# Fitting a minibinder to a PIN domain's aromatic patch

Aromatic rings on a protein surface offer something greasy to cover, but charged and polar neighbors complicate the job: a binder that displaces their water has to offer something in return. This site on a PIN domain-containing protein from Halobacteria posed that problem for a 64-residue minibinder.

Target sequence: MAEFRRAGDERVNVFVVDDVHLFKHFFDDDEVFDRLKQYYNNHQYRFEVPANEFEELREFLEEHGYGLVDVDVTEEFVVVVKKYTDHPDNIFKESVVQRTINGYNCFLMTDQSAVENAVQQGAIRLTQTDLANPF

Starting binder: MRHMEYTKEEFDKRLEKAREQVKEEPEHKKFRELLSIMEQAKKEGKTSVDVDDDLANLIMIFAR

Computed backbone of the complex, before any changes:
């Protein structure tokens, strides 16, 4: 607790979707960005790391002050919005991946603050619906 | 929002990279948005921009 500067000083949630480790974060460090740039998807605006490369990257990032947090219960980070209705502000920017199922747009949000922001603007928590986790 | 501050040389290099990317992928909305922001800053005599995290990551890629 007294060591807030280590590993947990800048925390980044990591989600595993289809065997790929996904995360969104701005790394304001040239050395860190040089190592990460090969994993950046500039059409989905997220880092995408294959499972067999992830642990070496985690070790590197932890040495540089970035604590990667594996999200175990992804369902708690998912919100849904009915298609063709108004969407919360910034929901795309604050989500790591989006999928459409059964007339709903589903968003895997980057953190619980993003979840709360979306819910306050009318999004519905996946866990309060009958929908299966699309991620 | 991120405030990204550069020397004139750094800014011009990144602006030219943004121009090249828009030419290569003219339908890429974020590249066009970034170019518009950087062109406007240049017209205003600035070497800085205020951008969201997605655009900030794109600028970091252009620096490399």
């Amino acid at each position: 607790m007294a060591e807030f500067r280590r590993a947990g000083d800048e925390r980044v949630n990591v989600f595993v979707v289809d065997d790929v480790h996904l995360f969104k974060h701005f790394f304001d460090d040239d050395e860190v960005f040089d190592r990460l740039k090969q994993y950046y998807n500039n059409h989905q605006y997220r880092f995408e790391v294959p499972a067999n490369e992830f642990e070496e990257l985690r070790e590197f990032l932890e040495e540089h002050g970035y604590g990667l947090v594996d999200v175990d219960v992804t369902e708690e980070f998912v919100v849904v919005v009915k298609k063709y209705t108004d969407h919360p502000d910034n929901i795309f920017k604050e989500s790591v991946v989006q999928r459409t199922i059964n007339g709903y747009n589903c968003f895997l949000m980057t953190d619980q603050s993003a979840v709360e922001n979306a819910v306050q603007q009318g999004a519905i928590r996946l866990t309060q619906t009958d929908l299966a986790n699309p991620f | 929002m991120r405030h990204m501050e550069y020397t004139k040389e750094e800014f011009d290099k990144r602006l030219e990279k943004a121009r090249e990317q828009v030419k290569e992928e003219p339908e890429h909305k974020k590249f066009r948005e970034l170019l518009s922001i950087m062109e406007q800053a240049k017209k205003e005599g600035k070497t800085s921009v205020d951008v969201d995290d997605d655009l900030a990551n794109l600028i970091m890629i252009f620096a490399r």

All structures and binding effects here were computed, not measured. Each round made one swap in the best design so far.

## 1. H to N at position 28

Per the model, binding barely moved after H to N at loop position 28. Histidine had hydrogen-bonded to the target's N42 backbone and touched H43 and Y45. Asparagine bonded to Y45 instead, perhaps an even trade. Histidine stayed.

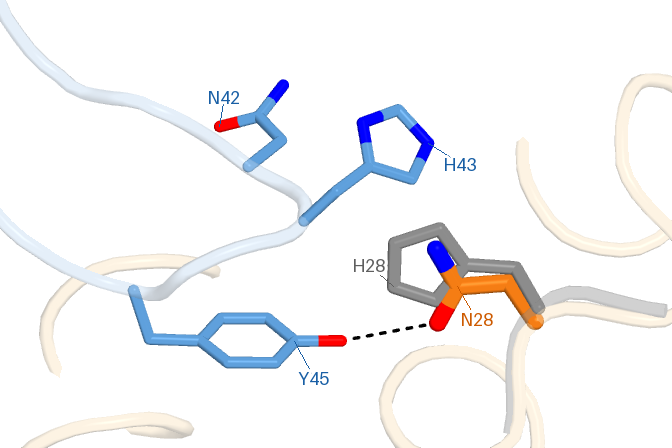
H (gray) to N (orange) at position 28, with target N42, H43 and Y45 in blue. The close-ups each come from a single predicted structure, whose polar contacts are dashed; the text follows the consensus of the predictions, so the two can differ.

## 2. R to V at position 2

Against the starting design, R to V at position 2 was predicted to be far worse. Arginine, on the first strand, had rested against target F26. Valine may have lacked the reach, though the model could not place this variant reliably.

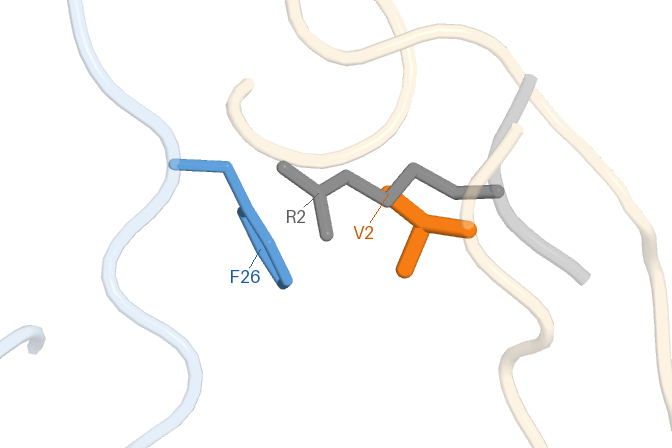
R to V at position 2, with target F26.

## 3. N to W at position 57

Predicted affinity was badly compromised by N to W at position 57. From the third helix, asparagine had hydrogen-bonded to the target's H25 backbone amid F26, F33 and Y40. Tryptophan, probably too bulky, left no dependable binding geometry.

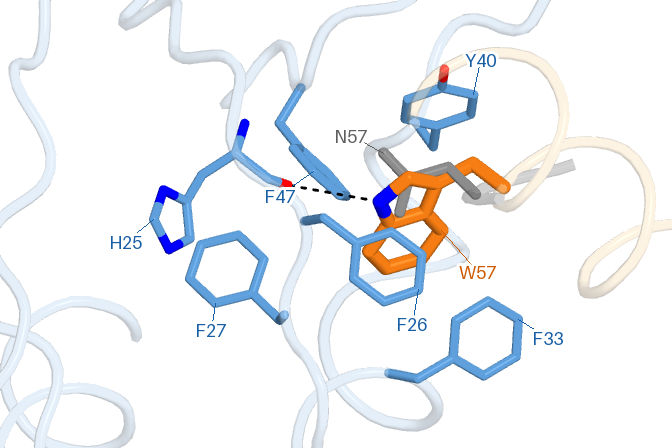
N to W at position 57, with target H25, F26, F33 and Y40.

## 4. L to F at position 58

The L to F variant at position 58 was expected to bind far worse. This third-helix leucine had leaned on target N42. A rigid ring may not have fitted, but the resulting complex was too uncertain to tell.

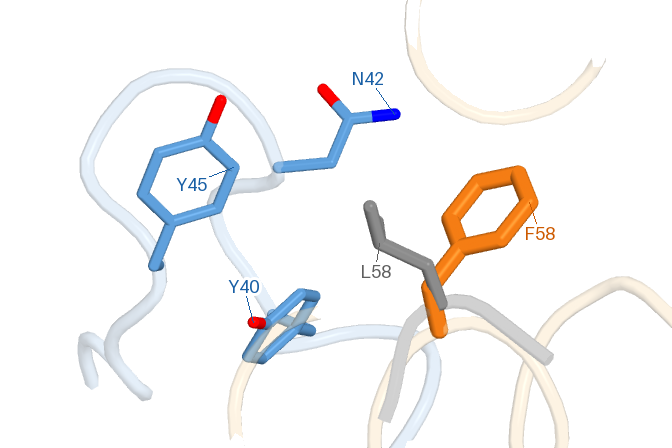
L to F at position 58, with target Y40, N42 and Y45.

## 5. N to Y at position 57

The model suggested that N to Y at position 57 severely hindered recognition. As with tryptophan, no convincing complex emerged. Despite the target's surrounding rings, this spot seemed to need a small amide bonding to the H25 backbone.

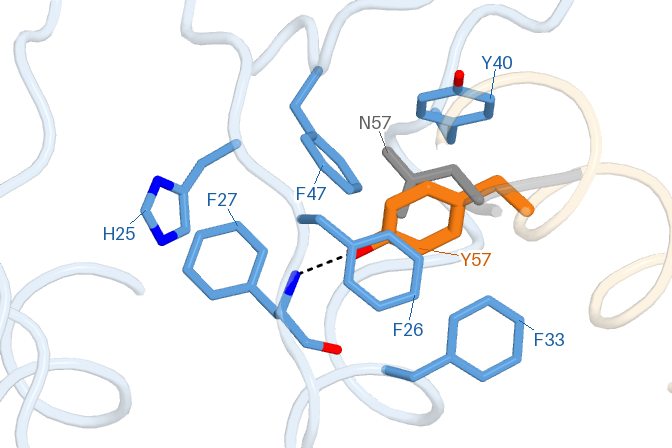
N to Y at position 57, with target H25, F26, F33 and Y40.

## 6. K to T at position 30

With K to T at position 30, in the second helix, predicted recognition was poorer. Lysine had touched target Y45 while sitting near the like-charged K93. Threonine removed that charge and hydrogen-bonded to Y45, but losses elsewhere, including binder E25's bond to target H43, may have outweighed this.

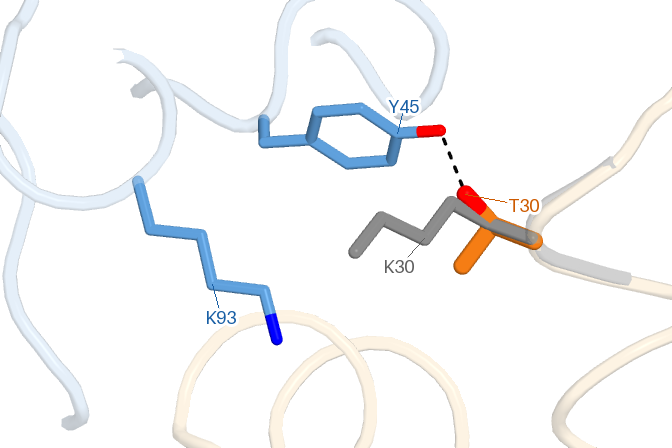
K to T at position 30, with target Y45 and K93.

## 7. D to L at position 54

Modelled binding fell sharply after D to L at position 54, in the third helix. Aspartate had formed a salt bridge with target K24 and touched Y45. Leucine gave no trustworthy placement, suggesting that the charge pair mattered.

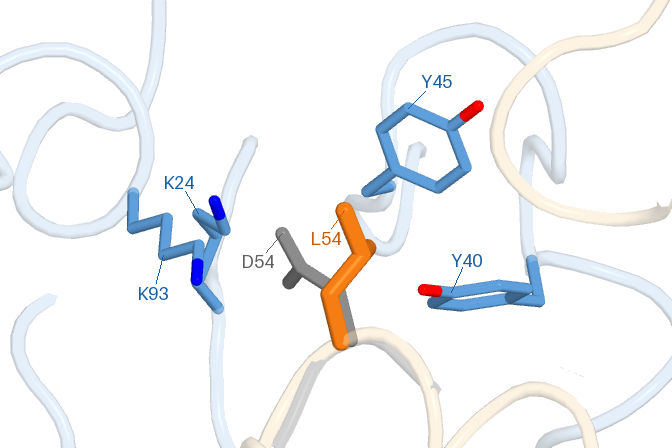
D to L at position 54, laid onto the earlier pose, with target K24 and Y45.

## 8. K to I at position 30

Compared with the starting design, still the best, K to I at position 30 was predicted to be worse. Isoleucine kept contact with target Y45, but the binder's neighboring loop changed partners: E25 lost its bond to target H43, and binder H28 bonded there instead of to target N42. Removing the charge was evidently not enough.

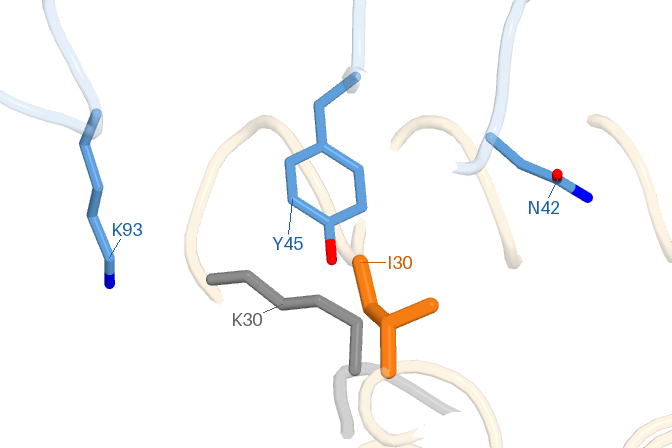
K to I at position 30, with target N42, Y45 and K93.

## 9. F to Y at position 62

Predicted affinity improved with F to Y at position 62, in the third helix. Phenylalanine had made no steady contact. Tyrosine lay against target Y40 and N42 and hydrogen-bonded to N42, its hydroxyl plausibly anchoring the ring.

Nearby, binder M60 reached target D30 and binder I61 reached target F47, though some contacts went, including binder R64's salt bridge to target D30. The swap was carried forward.

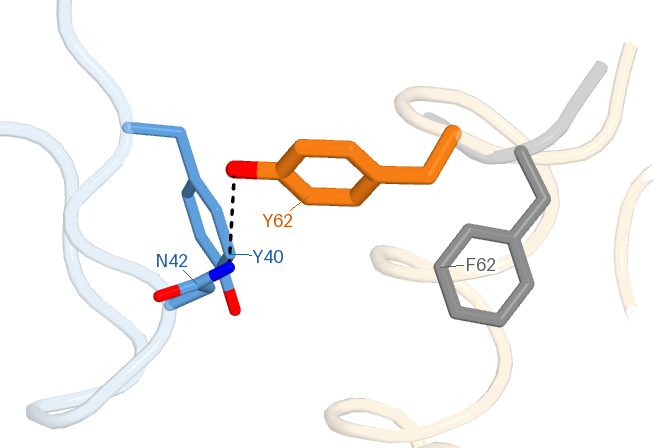
F to Y at position 62, with target Y40 and N42.

## 10. E to Q at position 25

The E to Q variant at loop position 25 was expected to bind about as well as the best design so far. By now glutamate only grazed target N42 and H43, and glutamine merely brushed N42, so little seemed at stake. Glutamate stayed.

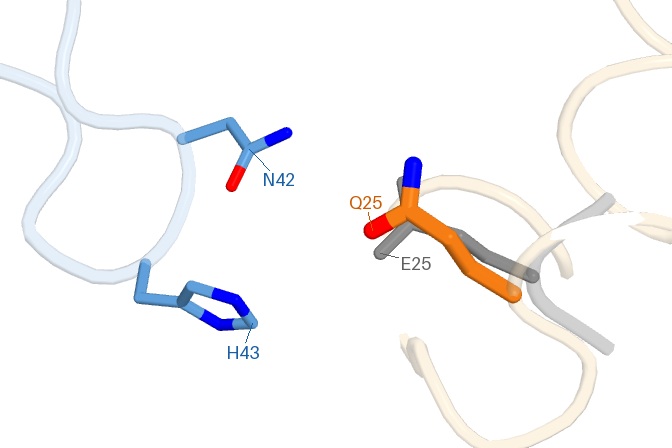
E to Q at position 25, with target N42 and H43.

## 11. D to V at position 53

The model suggested that D to V at position 53 greatly hindered recognition. This third-helix aspartate had rested on target F26. Valine touched H25 too, but the binder shifted: its I61 lost target K37 and F47, and its Y62 lost target Y40.

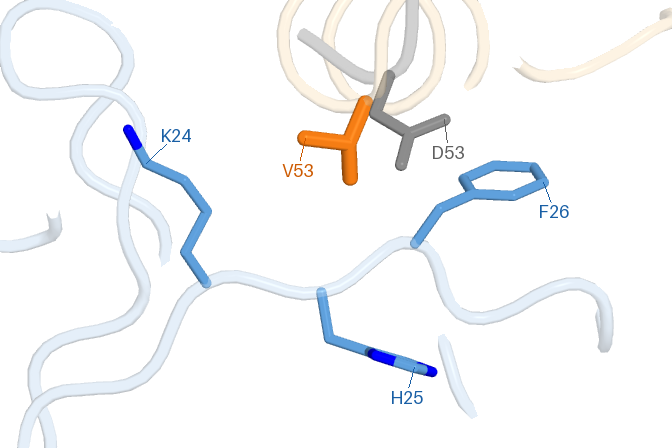
D to V at position 53, with target K24, H25 and F26.

## 12. D to T at position 53

With D to T at position 53, predicted recognition was far poorer, and no reliable complex showed what became of the contact with target F26. Threonine and valine both branch beside the backbone, which may have suited this early stretch of helix less than aspartate did.

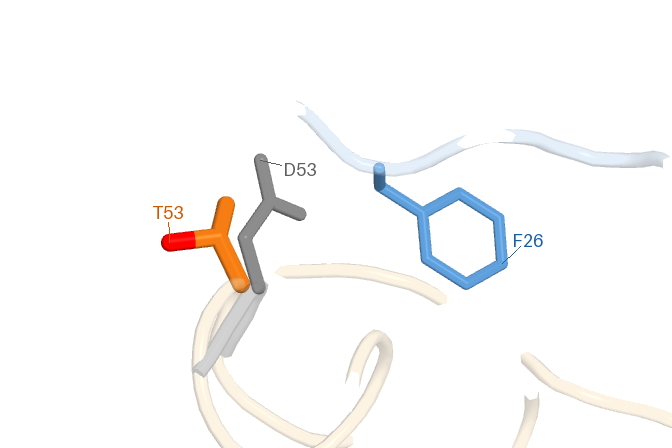
D to T at position 53, laid onto the earlier pose, with target F26.

## 13. R to K at position 64

Computed binding held roughly level after R to K at position 64, the binder's last residue. Lysine dropped arginine's contact with target D30 but kept the salt bridge to D34, so either positive charge appeared adequate. Arginine stayed.

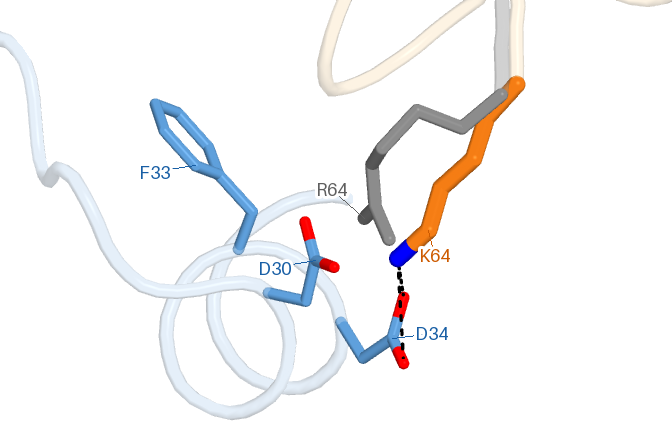
R to K at position 64, with target D30, F33 and D34.

## 14. I to V at position 61

Against the best design so far, I to V at position 61 was predicted to be worse. This third-helix isoleucine had touched target F33, K37, Y40 and F47. Valine, one carbon smaller, missed F47, probably leaving the patch underfilled.

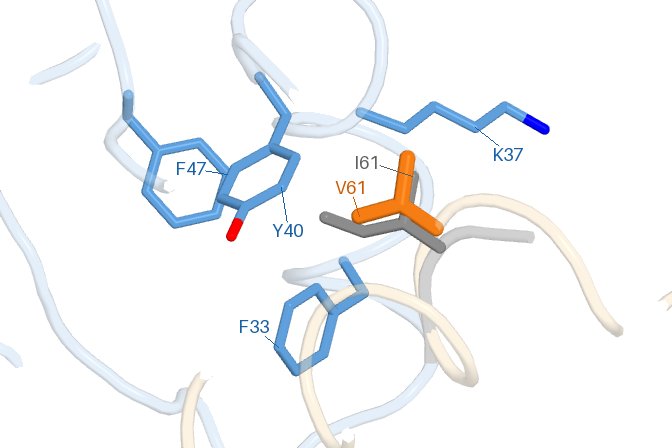
I to V at position 61, with target F33, K37, Y40 and F47.

## 15. A to L at position 63

Predicted affinity improved with A to L at position 63, just past the third helix. Neither residue touched the target steadily, so the contacts did not explain the gain. Leucine joined Y62 in the best design so far.

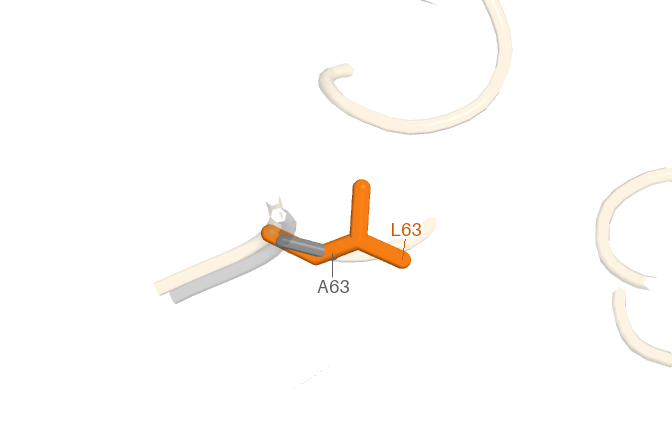
A to L at position 63, with no target residue close enough to draw.

## 16. H to T at position 28

The H to T variant at position 28 was expected to bind worse. Histidine had bonded to the target's N42 backbone and touched Y45, whereas threonine only skimmed H43. Unlike asparagine earlier, it offered no replacement hydrogen bond, which may explain the difference.

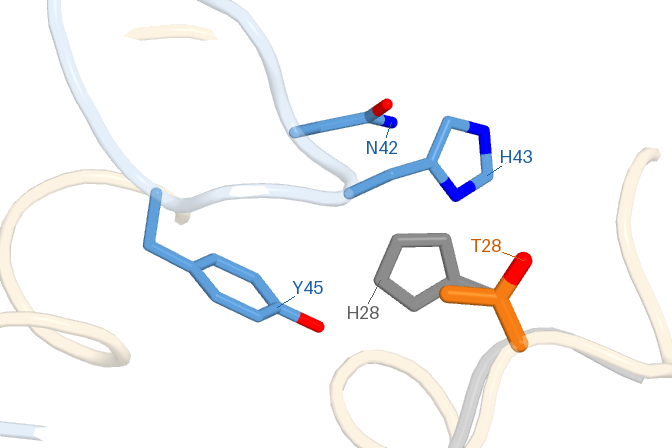
H to T at position 28, with target N42, H43 and Y45.

## 17. R to E at position 2

The model suggested that R to E at position 2 strongly hindered recognition. Like valine, glutamate left the binder's placement uncertain. Both lack arginine's long, positive side chain, a plausible match for the ring of target F26.

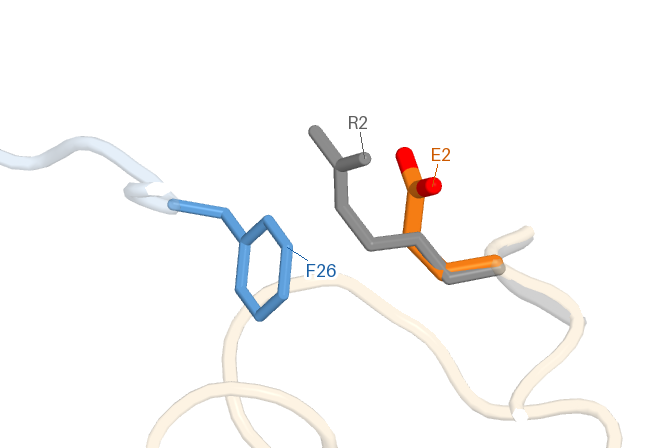
R to E at position 2, laid onto the earlier pose, with target F26.

## 18. K to G at position 30

With K to G at position 30, predicted recognition was better. Glycine gave up most of lysine's contact with target Y45 and removed the charge near K93. Binder H28 left target Y45 and gained a hydrogen bond to target N42, while binder L58 settled against Y45.

Threonine and isoleucine had also removed the charge, albeit in an earlier design, so glycine may have helped by leaving room for its neighbors. The swap was kept.

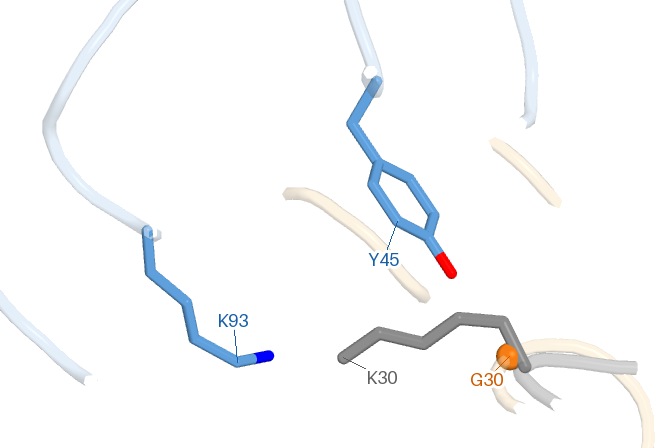
K to G at position 30, with target Y45 and K93.

## What this target wants from a binder

The best design overall combined F to Y at position 62, A to L at position 63 and K to G at position 30. It was predicted to bind far better than the start, with a confidently modelled interface.

Final binder: MRHMEYTKEEFDKRLEKAREQVKEEPEHKGFRELLSIMEQAKKEGKTSVDVDDDLANLIMIYLR

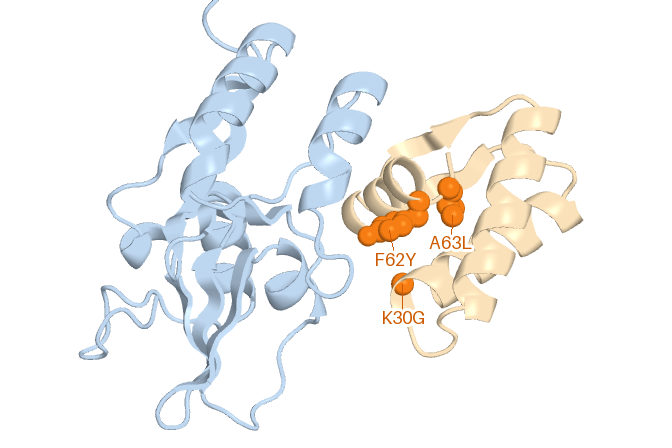
The final complex, with the target pale blue, the binder pale orange and the changed side chains as orange spheres.

The binder's third helix carried most of the interface. There the predictions favored aspartate at 53 beside target F26, aspartate at 54 for target K24, and a small amide at 57 for the target's H25 backbone. They also favored leucine at 58, isoleucine at 61 to reach target F47, and tyrosine at 62 to bond with target N42.

Elsewhere they favored arginine at 2 against target F26, a hydrogen-bonding histidine or asparagine at 28, glycine at 30, leucine at 63 and either arginine or lysine at 64 for target D34. They disfavored aromatic rings at 57 and 58, branching beside the backbone at 30 and 53, a shorter side chain at 61, and giving up the original charge at 2 or 54.